# Antibody edits against a Flavobacteriaceae HPt domain

The surface this antibody Fv covers is a mostly helical face of an HPt domain-containing protein from Flavobacteriaceae. It combines aromatic and aliphatic side chains with a lysine and, in an adjoining loop, an aspartate. Both the structures and the binding effects are predictions from modelled interfaces, not measurements.

Target sequence: MEQPNLNYVHKLADGNTEFLNQFISIIKSEFPEENETYINAVNAKDNKASAEIVHKLKHKFNILGLEKAYGLAVTYEEQLLKGTYDLHTEFKLILEKITTYLKTI

Starting design: VH: EVQLVQSGAEVKKPGESLRISCKGSGYDFSSRFIEWVRQMPGKGLEWMGDIYAERNTITYSPSFQGHVTISADKSISTAYLQWSSLKASDTAMYYCARTNRNFPLAFAYWGQGTLVTVSS VL: DIVMTQTPLSLPVTPGEPASISCKSSQSLFFEILGLEMLTWYLQKPGQSPQLLIYWASNRFSGVPDRFSGSGSGTDFTLKISRVEAEDVGVYYCQNNFIWHDTFGQGTKLEIK

Folding the sequences together gives this model.
Amino acid sequence: MEQPNLNYVHKLADGNTEFLNQFISIIKSEFPEENETYINAVNAKDNKASAEIVHKLKHKFNILGLEKAYGLAVTYEEQLLKGTYDLHTEFKLILEKITTYLKTI
Amino acid sequence: EVQLVQSGAEVKKPGESLRISCKGSGYDFSSRFIEWVRQMPGKGLEWMGDIYAERNTITYSPSFQGHVTISADKSISTAYLQWSSLKASDTAMYYCARTNRNFPLAFAYWGQGTLVTVSS
Amino acid sequence: DIVMTQTPLSLPVTPGEPASISCKSSQSLFFEILGLEMLTWYLQKPGQSPQLLIYWASNRFSGVPDRFSGSGSGTDFTLKISRVEAEDVGVYYCQNNFIWHDTFGQGTKLEIK
């Protein structure tokens, strides 16, 4: 079972503690707004806006080491452009896991 | 001065175990990733995986997961690459490398390489 | 994993002439948070360990002669040598640094003809 982690962020920082803290701060700042944007876009059934925000969120999945979630997001983005929302429940569970994780760091 | 010094060349038979080493100096070893790269004879570079010794965080390339073990001993600033049972196809040059904090993720420092020869 | 494809694989060059090496990735290497192209170039001279030439697609590493330049964005990247010298012989590799699995191109062998 894959879990969010900071392995990629540590690698990117390469021992630079100030950069590490700034990068974590950016993720913690951006993710809640992106999560809200996703919920609003899906509630509005706005296919383009939904796909665009999923596109942004999948890169945060990569940053947080969520490889399987990234793959799901790639598929979901394509479905959203066609107006299919079948992965919404699973995608929302991933967002909730990330939300919980970010409180611990 | 940052240096990565690797253990010497090895000649082994299939089925034997082996551990090669990469000793880092001139920096805080445990706070940096050590990267492992394979180069088979006449072939290109292949990323194998890495280790962050401070937290013992290890990542493997899918091609190498389960085939090698990456480890470190931070008390002596040394990373290891280990096989429990060598195959002839493990014959290669093995490099360790490290990133530079000013050029994140680029491998700025490389060891001299360890040639491993596995033959009957 | 991101696949890195280099062309040509073999590049014979007359000394003093320019050389150009292409590297294409299977997906974009643009890291939006940093605004950087996460593409690195290395040279491996005969019998030596690889050495860093270019980071972030276009930045020369310390001590690298200015005849080396990198360019490109997204999925398409180029390494150029304005005037090839005998010491430039070796194998050139591009490397993806975008995600946590650092993949290399196949290499381009530059040789004097």

Binder residues carry H: for the heavy chain or L: for the light chain, and target residues have no prefix. Numbering is sequential along each chain.

At the start, H:E35, H:D50 and L:D102 form salt bridges with K11, while H:R32, H:T99 and the H:R101 backbone engage D14. L:F31, L:I33 and L:L34 in CDR-L1 lie over a patch formed by Y8, L12, F19, F23 and I63. Each variant is built on the running best and compared with it.

## L:Q27L and L:F31I

With L:Q27L and L:F31I, both in CDR-L1, the variant ranks about level with the starting design, which remains the running best. Leucine rests against Y70 where glutamine made a hydrogen bond. Isoleucine keeps the phenylalanine's contact with Y8 but no longer reaches L12, F23 or I63. New contacts, such as L:F98 against N62, may offset that loss.

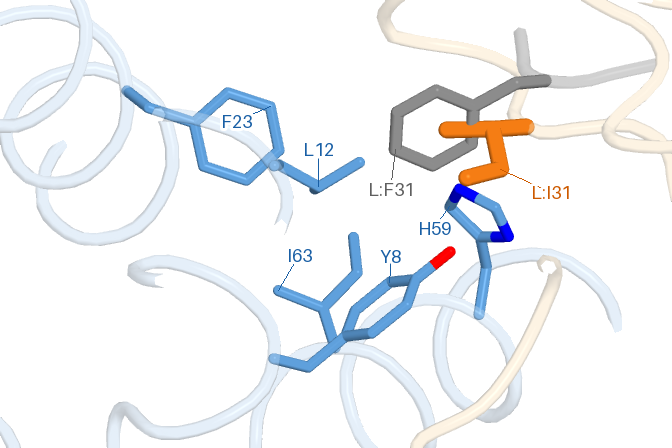
L:F31I beside Y8, L12, F23 and I63, with the old side chain gray, the new one orange and target residues blue. In every panel, a dashed line is a polar contact in that particular model; the text counts only contacts that most of the models share.

## H:T57I, L:E32D and L:I33M

Combining H:T57I, L:E32D and L:I33M gives a variant that ranks higher and becomes the running best. In CDR-H2, isoleucine retains the threonine's packing against N7 and adds H10. In CDR-L1, the longer, flexible methionine keeps F23 and I63 and extends to I26. L:D32 grazes H59, whereas the glutamate had no consistent partner. Broader nonpolar contact plausibly outweighs the loss of the H:R101 backbone hydrogen bond to D14.

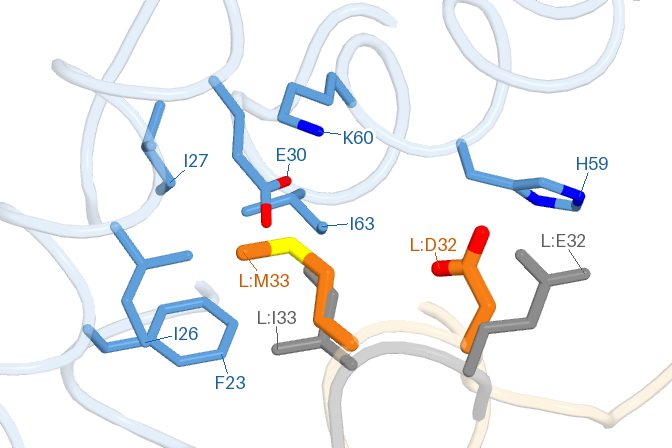
L:I33M and L:E32D with F23, I26, H59, K60 and I63.

## H:L105F and L:H101Y

The variant carrying H:L105F and L:H101Y ranks far lower and is dropped. In the running best, the CDR-H3 leucine fits against Y8, K11 and L12, and the CDR-L3 histidine hydrogen-bonds to E67. The variant cannot be placed reliably on the target, so its contacts are unknown. Both replacements are bulkier, making crowding one possible cause.

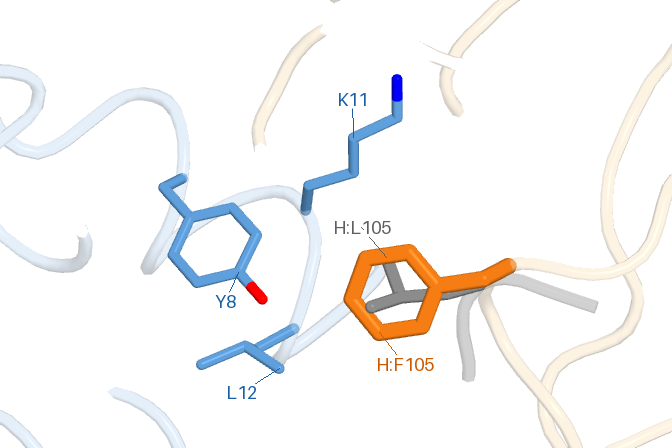
H:L105F with Y8, K11 and L12.

## L:Q27E and L:F98L

After L:Q27E and L:F98L the design ranks higher, and both edits carry forward. Glutamate preserves the glutamine's hydrogen bond to Y70. In CDR-L3, the backbone at L:98 still bonds to Y8 and now also to N62, perhaps because the smaller side chain lets the loop settle closer. Elsewhere, H:R101 regains D14 and L:I99 meets Y70, while L:L34 leaves F19.

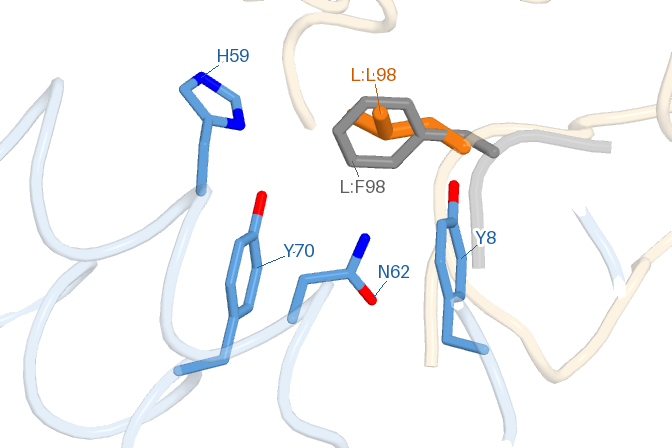
L:F98L among Y8, H59, N62 and Y70.

## L:F30P and L:I99V

L:F30P with L:I99V ranks far lower, leaving the running best in place. Beforehand, L:F30 only brushes H59, and L:I99 lies against N62 and Y70. No dependable binding geometry emerges for the variant. Proline could distort the CDR-L1 backbone next to L:F31, and valine has less reach than isoleucine, but their effects cannot be separated.

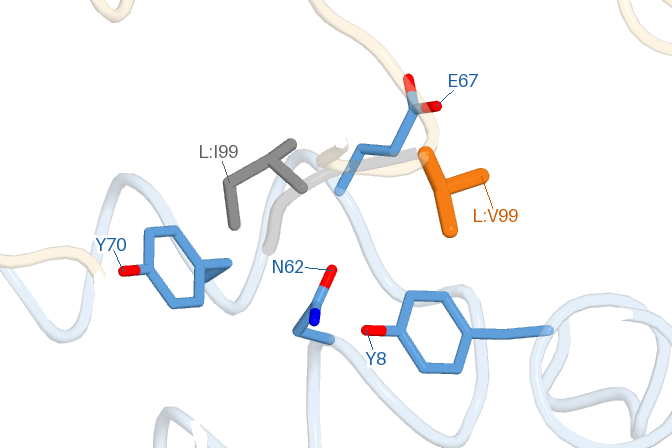
L:I99V near Y8, N62, E67 and Y70, with the variant laid onto the earlier design's pose.

## H:E35Q and L:M33L

This variant, with H:E35Q and L:M33L, ranks lower and is not kept. Neutral glutamine in CDR-H1 gives up the salt bridge to K11 and hardly meets the lysine. Leucine holds F23 and I63 but misses I26 and K60, which methionine reaches in the running best. Lost charge pairing, shorter reach or both could account for the drop.

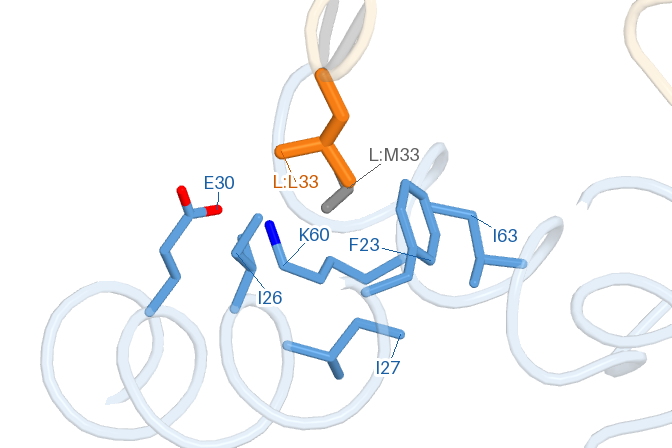
L:M33L with F23, I26, K60 and I63.

## L:F30Y and L:L98R

Making L:F30Y and L:L98R yields a design that ranks lower, so neither edit is retained. Tyrosine loses the phenylalanine's faint contact with H59. Arginine lies against H59 and hydrogen-bonds to it, but the backbone bonds from L:98 to Y8 and N62 disappear. L:I99, L:W100 and L:H101 also lose packing contacts, suggesting that accommodating arginine shifts CDR-L3.

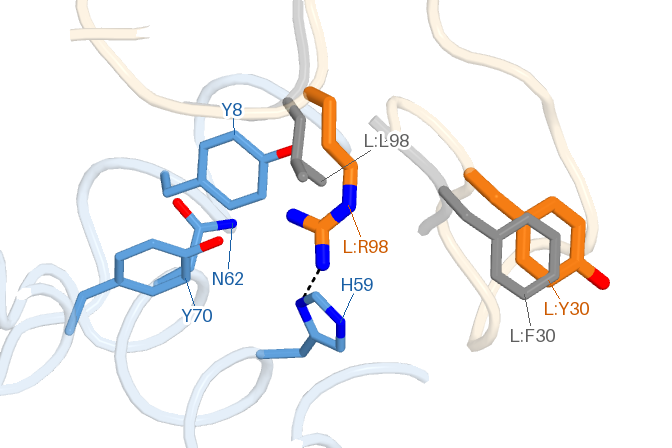
L:L98R and L:F30Y near Y8, H59, N62 and Y70.

## H:R32H and L:W100Y

With H:R32H and L:W100Y, the variant ranks higher and takes over as the running best. The CDR-H1 histidine keeps the arginine's packing on D14 and its hydrogen bond to that residue's backbone, while a further hydrogen bond replaces the salt bridge. H:R98 now pairs with the D14 charge, which may compensate. In CDR-L3, tyrosine touches only Y8 where tryptophan also covered N7 and K11, so its contacts offer no clear reason for the gain.

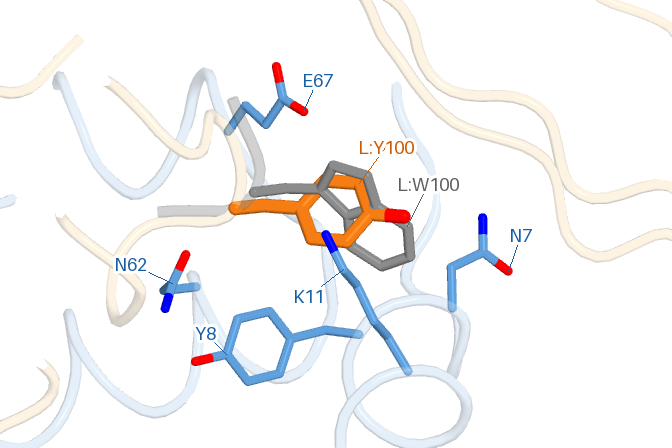
L:W100Y with N7, Y8, K11, N62 and E67.

## H:F33R, H:P104V and L:L98R

Together, H:F33R, H:P104V and L:L98R rank far lower and are discarded. In the running best, H:F33 lies against H10 and K11, H:P104 meets L12, and the L:L98 backbone bonds to Y8 and N62. The variant's placement is too uncertain to read contacts from. Arginine at H:33 would bring positive charge near K11, although L:L98R also appears in an earlier lower-ranking variant.

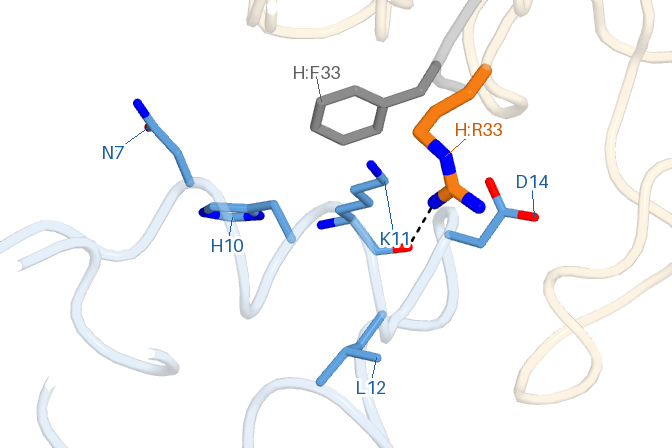
H:F33R with N7, H10, K11, L12 and D14.

## H:N100H, H:L105G and L:E27N

The combination of H:N100H, H:L105G and L:E27N ranks far lower, and the running best stands. Histidine, like the asparagine before it, only skims D14. Glycine removes the side chain that rested on K11 and L12, probably leaving a gap and loosening CDR-H3. At L:27, asparagine loses the glutamate's salt bridge to K58 and its contacts with Y70. The H:R98 salt bridge to D14 also goes.

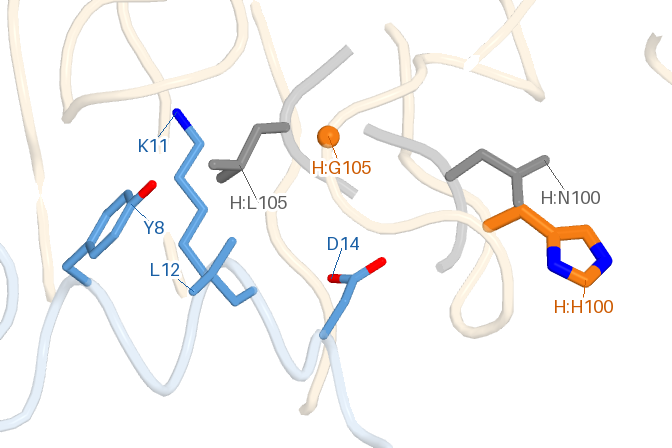
H:L105G and H:N100H beside Y8, K11, L12 and D14.

## H:E35W and H:R101N

Pairing H:E35W with H:R101N makes the design rank lower, and it is set aside. Tryptophan lies against K11 but cannot replace the glutamate's charge pairing. Asparagine scarcely reaches D14, where arginine supplied packing and a backbone hydrogen bond. Extra CDR-L1 contacts with I27 and F19 apparently do not make up for these polar losses.

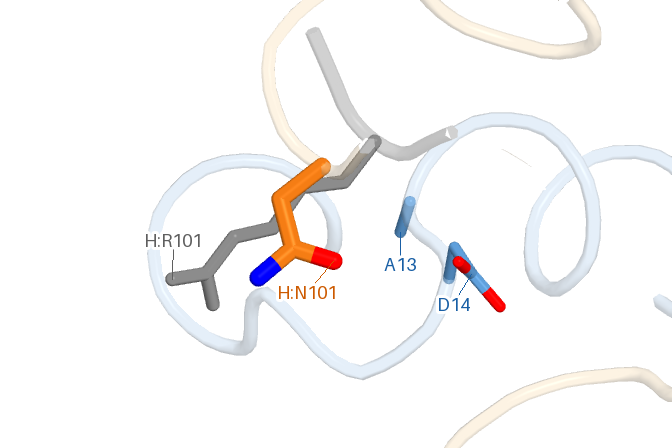
H:R101N next to A13 and D14.

## H:F33E and L:I99K

A variant with H:F33E and L:I99K ranks far lower and goes no further. Charged side chains replace the phenylalanine against H10 and K11 and the isoleucine against Y70, and no trustworthy arrangement of the complex results. Either charge at H:33 has now accompanied a large drop, hinting that the ring's packing matters, though neither edit is tested alone.

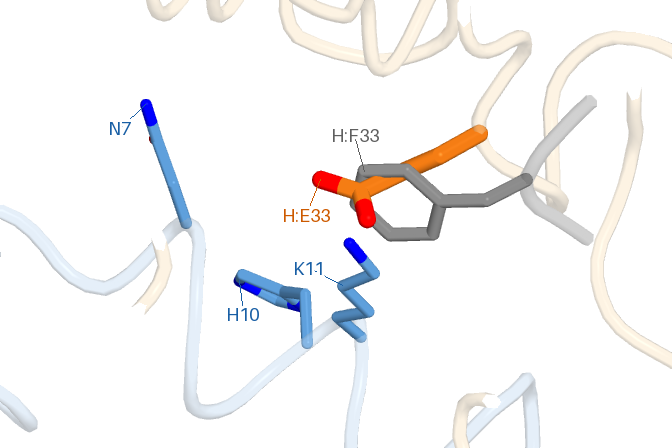
H:F33E with N7, H10 and K11.

## H:H32L, L:F31S and L:L98V

With H:H32L, L:F31S and L:L98V, the design ranks far lower, so the running best is unchanged. Its position on the target is unresolved, leaving only the old contacts as clues. Leucine cannot reproduce the histidine's hydrogen bonds to D14, and serine offers little surface for Y8, L12, F23 and I63. Beta-branched valine might also disturb the L:98 backbone bonds to Y8 and N62.

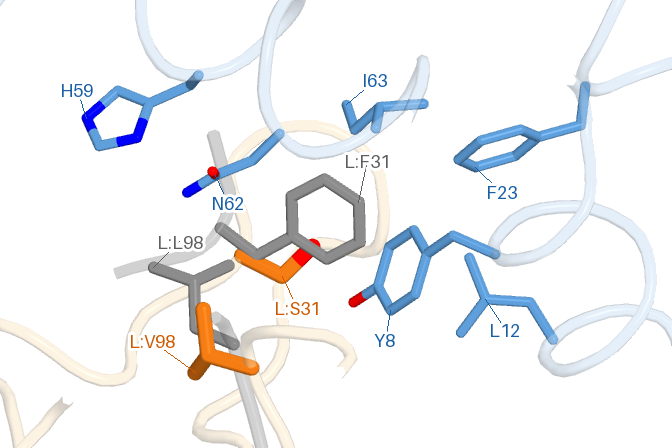
L:F31S and L:L98V among Y8, L12, F23, N62 and I63.

## L:E27L and L:D102Q

L:E27L plus L:D102Q ranks about the same as the running best and is not carried forward. Leucine trades K58 and Y70 for nonpolar contact with V74, while glutamine in CDR-L3 forfeits the salt bridge to K11. These light-chain charges may be dispensable, or new contacts from L:D32 to H55 and H59 may balance their loss.

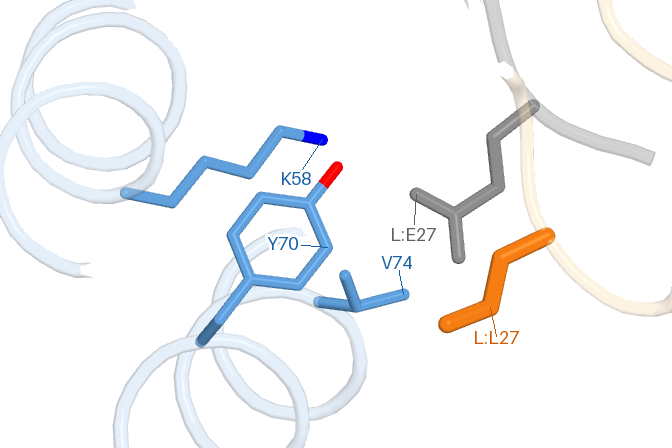
L:E27L with K58, Y70 and V74.

## H:T99P, L:E27Q and L:F31H

The variant combining H:T99P, L:E27Q and L:F31H ranks far lower and is dropped. Proline in CDR-H3 touches D14 without the threonine's hydrogen bond, and H:H32 and H:R98 also lose polar contacts there. Glutamine keeps the bond to Y70 but not the salt bridge to K58. Histidine bonds to Y8 and retains F23, yet gives up L12 and I63. Losses at both D14 and the hydrophobic patch probably contribute.

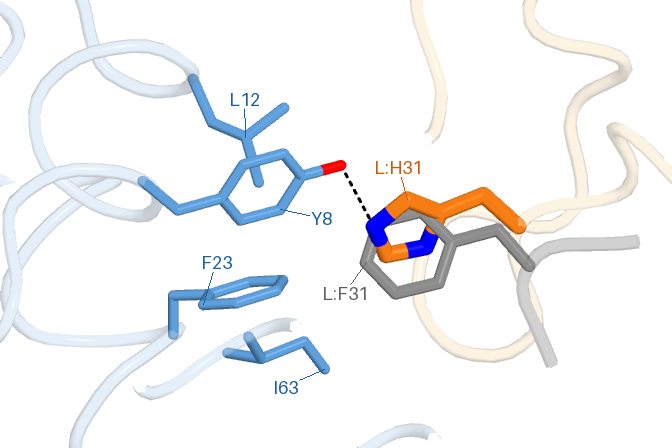
L:F31H beside Y8, L12, F23 and I63.

## H:P104K and L:I99T

With H:P104K and L:I99T, the variant ranks higher and becomes the running best. Lysine only grazes L12 and F19, where proline sat against L12. Threonine leaves the isoleucine's partner Y70 and lightly touches Y8 and N62. These contacts do not explain the gain, which may be indirect: L:D32 now lies against H59, L:M33 against I63 and L:Y100 against N7.

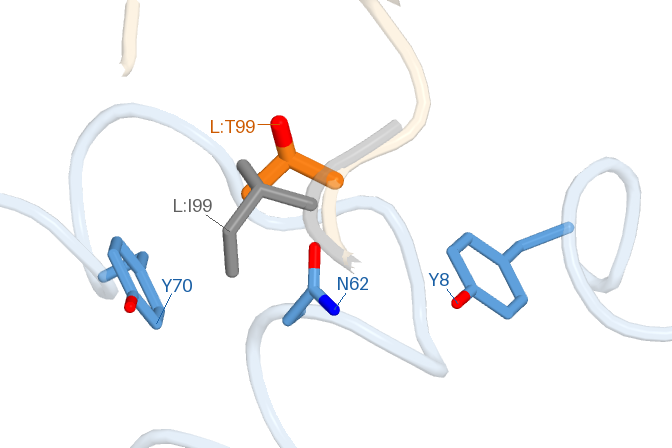
L:I99T near Y8, N62 and Y70.

## The final design and what the target wants

That last variant is the overall best, ranking far higher than the start, with a confidently predicted interface. It carries H:R32H, H:T57I, H:P104K, L:Q27E, L:E32D, L:I33M, L:F98L, L:I99T and L:W100Y.

Final sequence: VH: EVQLVQSGAEVKKPGESLRISCKGSGYDFSSHFIEWVRQMPGKGLEWMGDIYAERNIITYSPSFQGHVTISADKSISTAYLQWSSLKASDTAMYYCARTNRNFKLAFAYWGQGTLVTVSS VL: DIVMTQTPLSLPVTPGEPASISCKSSESLFFDMLGLEMLTWYLQKPGQSPQLLIYWASNRFSGVPDRFSGSGSGTDFTLKISRVEAEDVGVYYCQNNLTYHDTFGQGTKLEIK

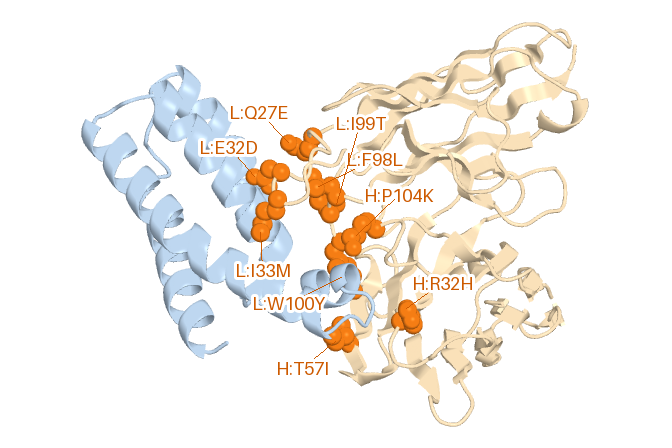
The whole final complex, with the target pale blue, the binder pale orange and side chains that differ from the start as orange spheres.

Because every variant combines edits, preferences at single positions are inferences. Around K11, the predictions favor acidic side chains alongside nonpolar packing: H:E35 and the unvaried H:D50 supply charge, while H:F33 and H:L105 flank the lysine and H:I57 covers nearby N7 and H10. At D14, they favor hydrogen-bond donors, including histidine at H:32 and the H:101 backbone.

The hydrophobic patch appears to want a sizeable nonpolar residue at L:31 and the reach of methionine at L:33. In CDR-L3, the favored designs have leucine at L:98, its backbone bonded to Y8 and N62, and an aromatic ring at L:100 against Y8. Charge at L:27 and L:102 looks less important, and H:104 and L:99 can accept polar residues.

The predictions argue against charge at H:33, removing the acid at H:35, glycine or a bulky ring at H:105, polar residues at L:31, arginine at L:98, and proline at L:30 or H:99.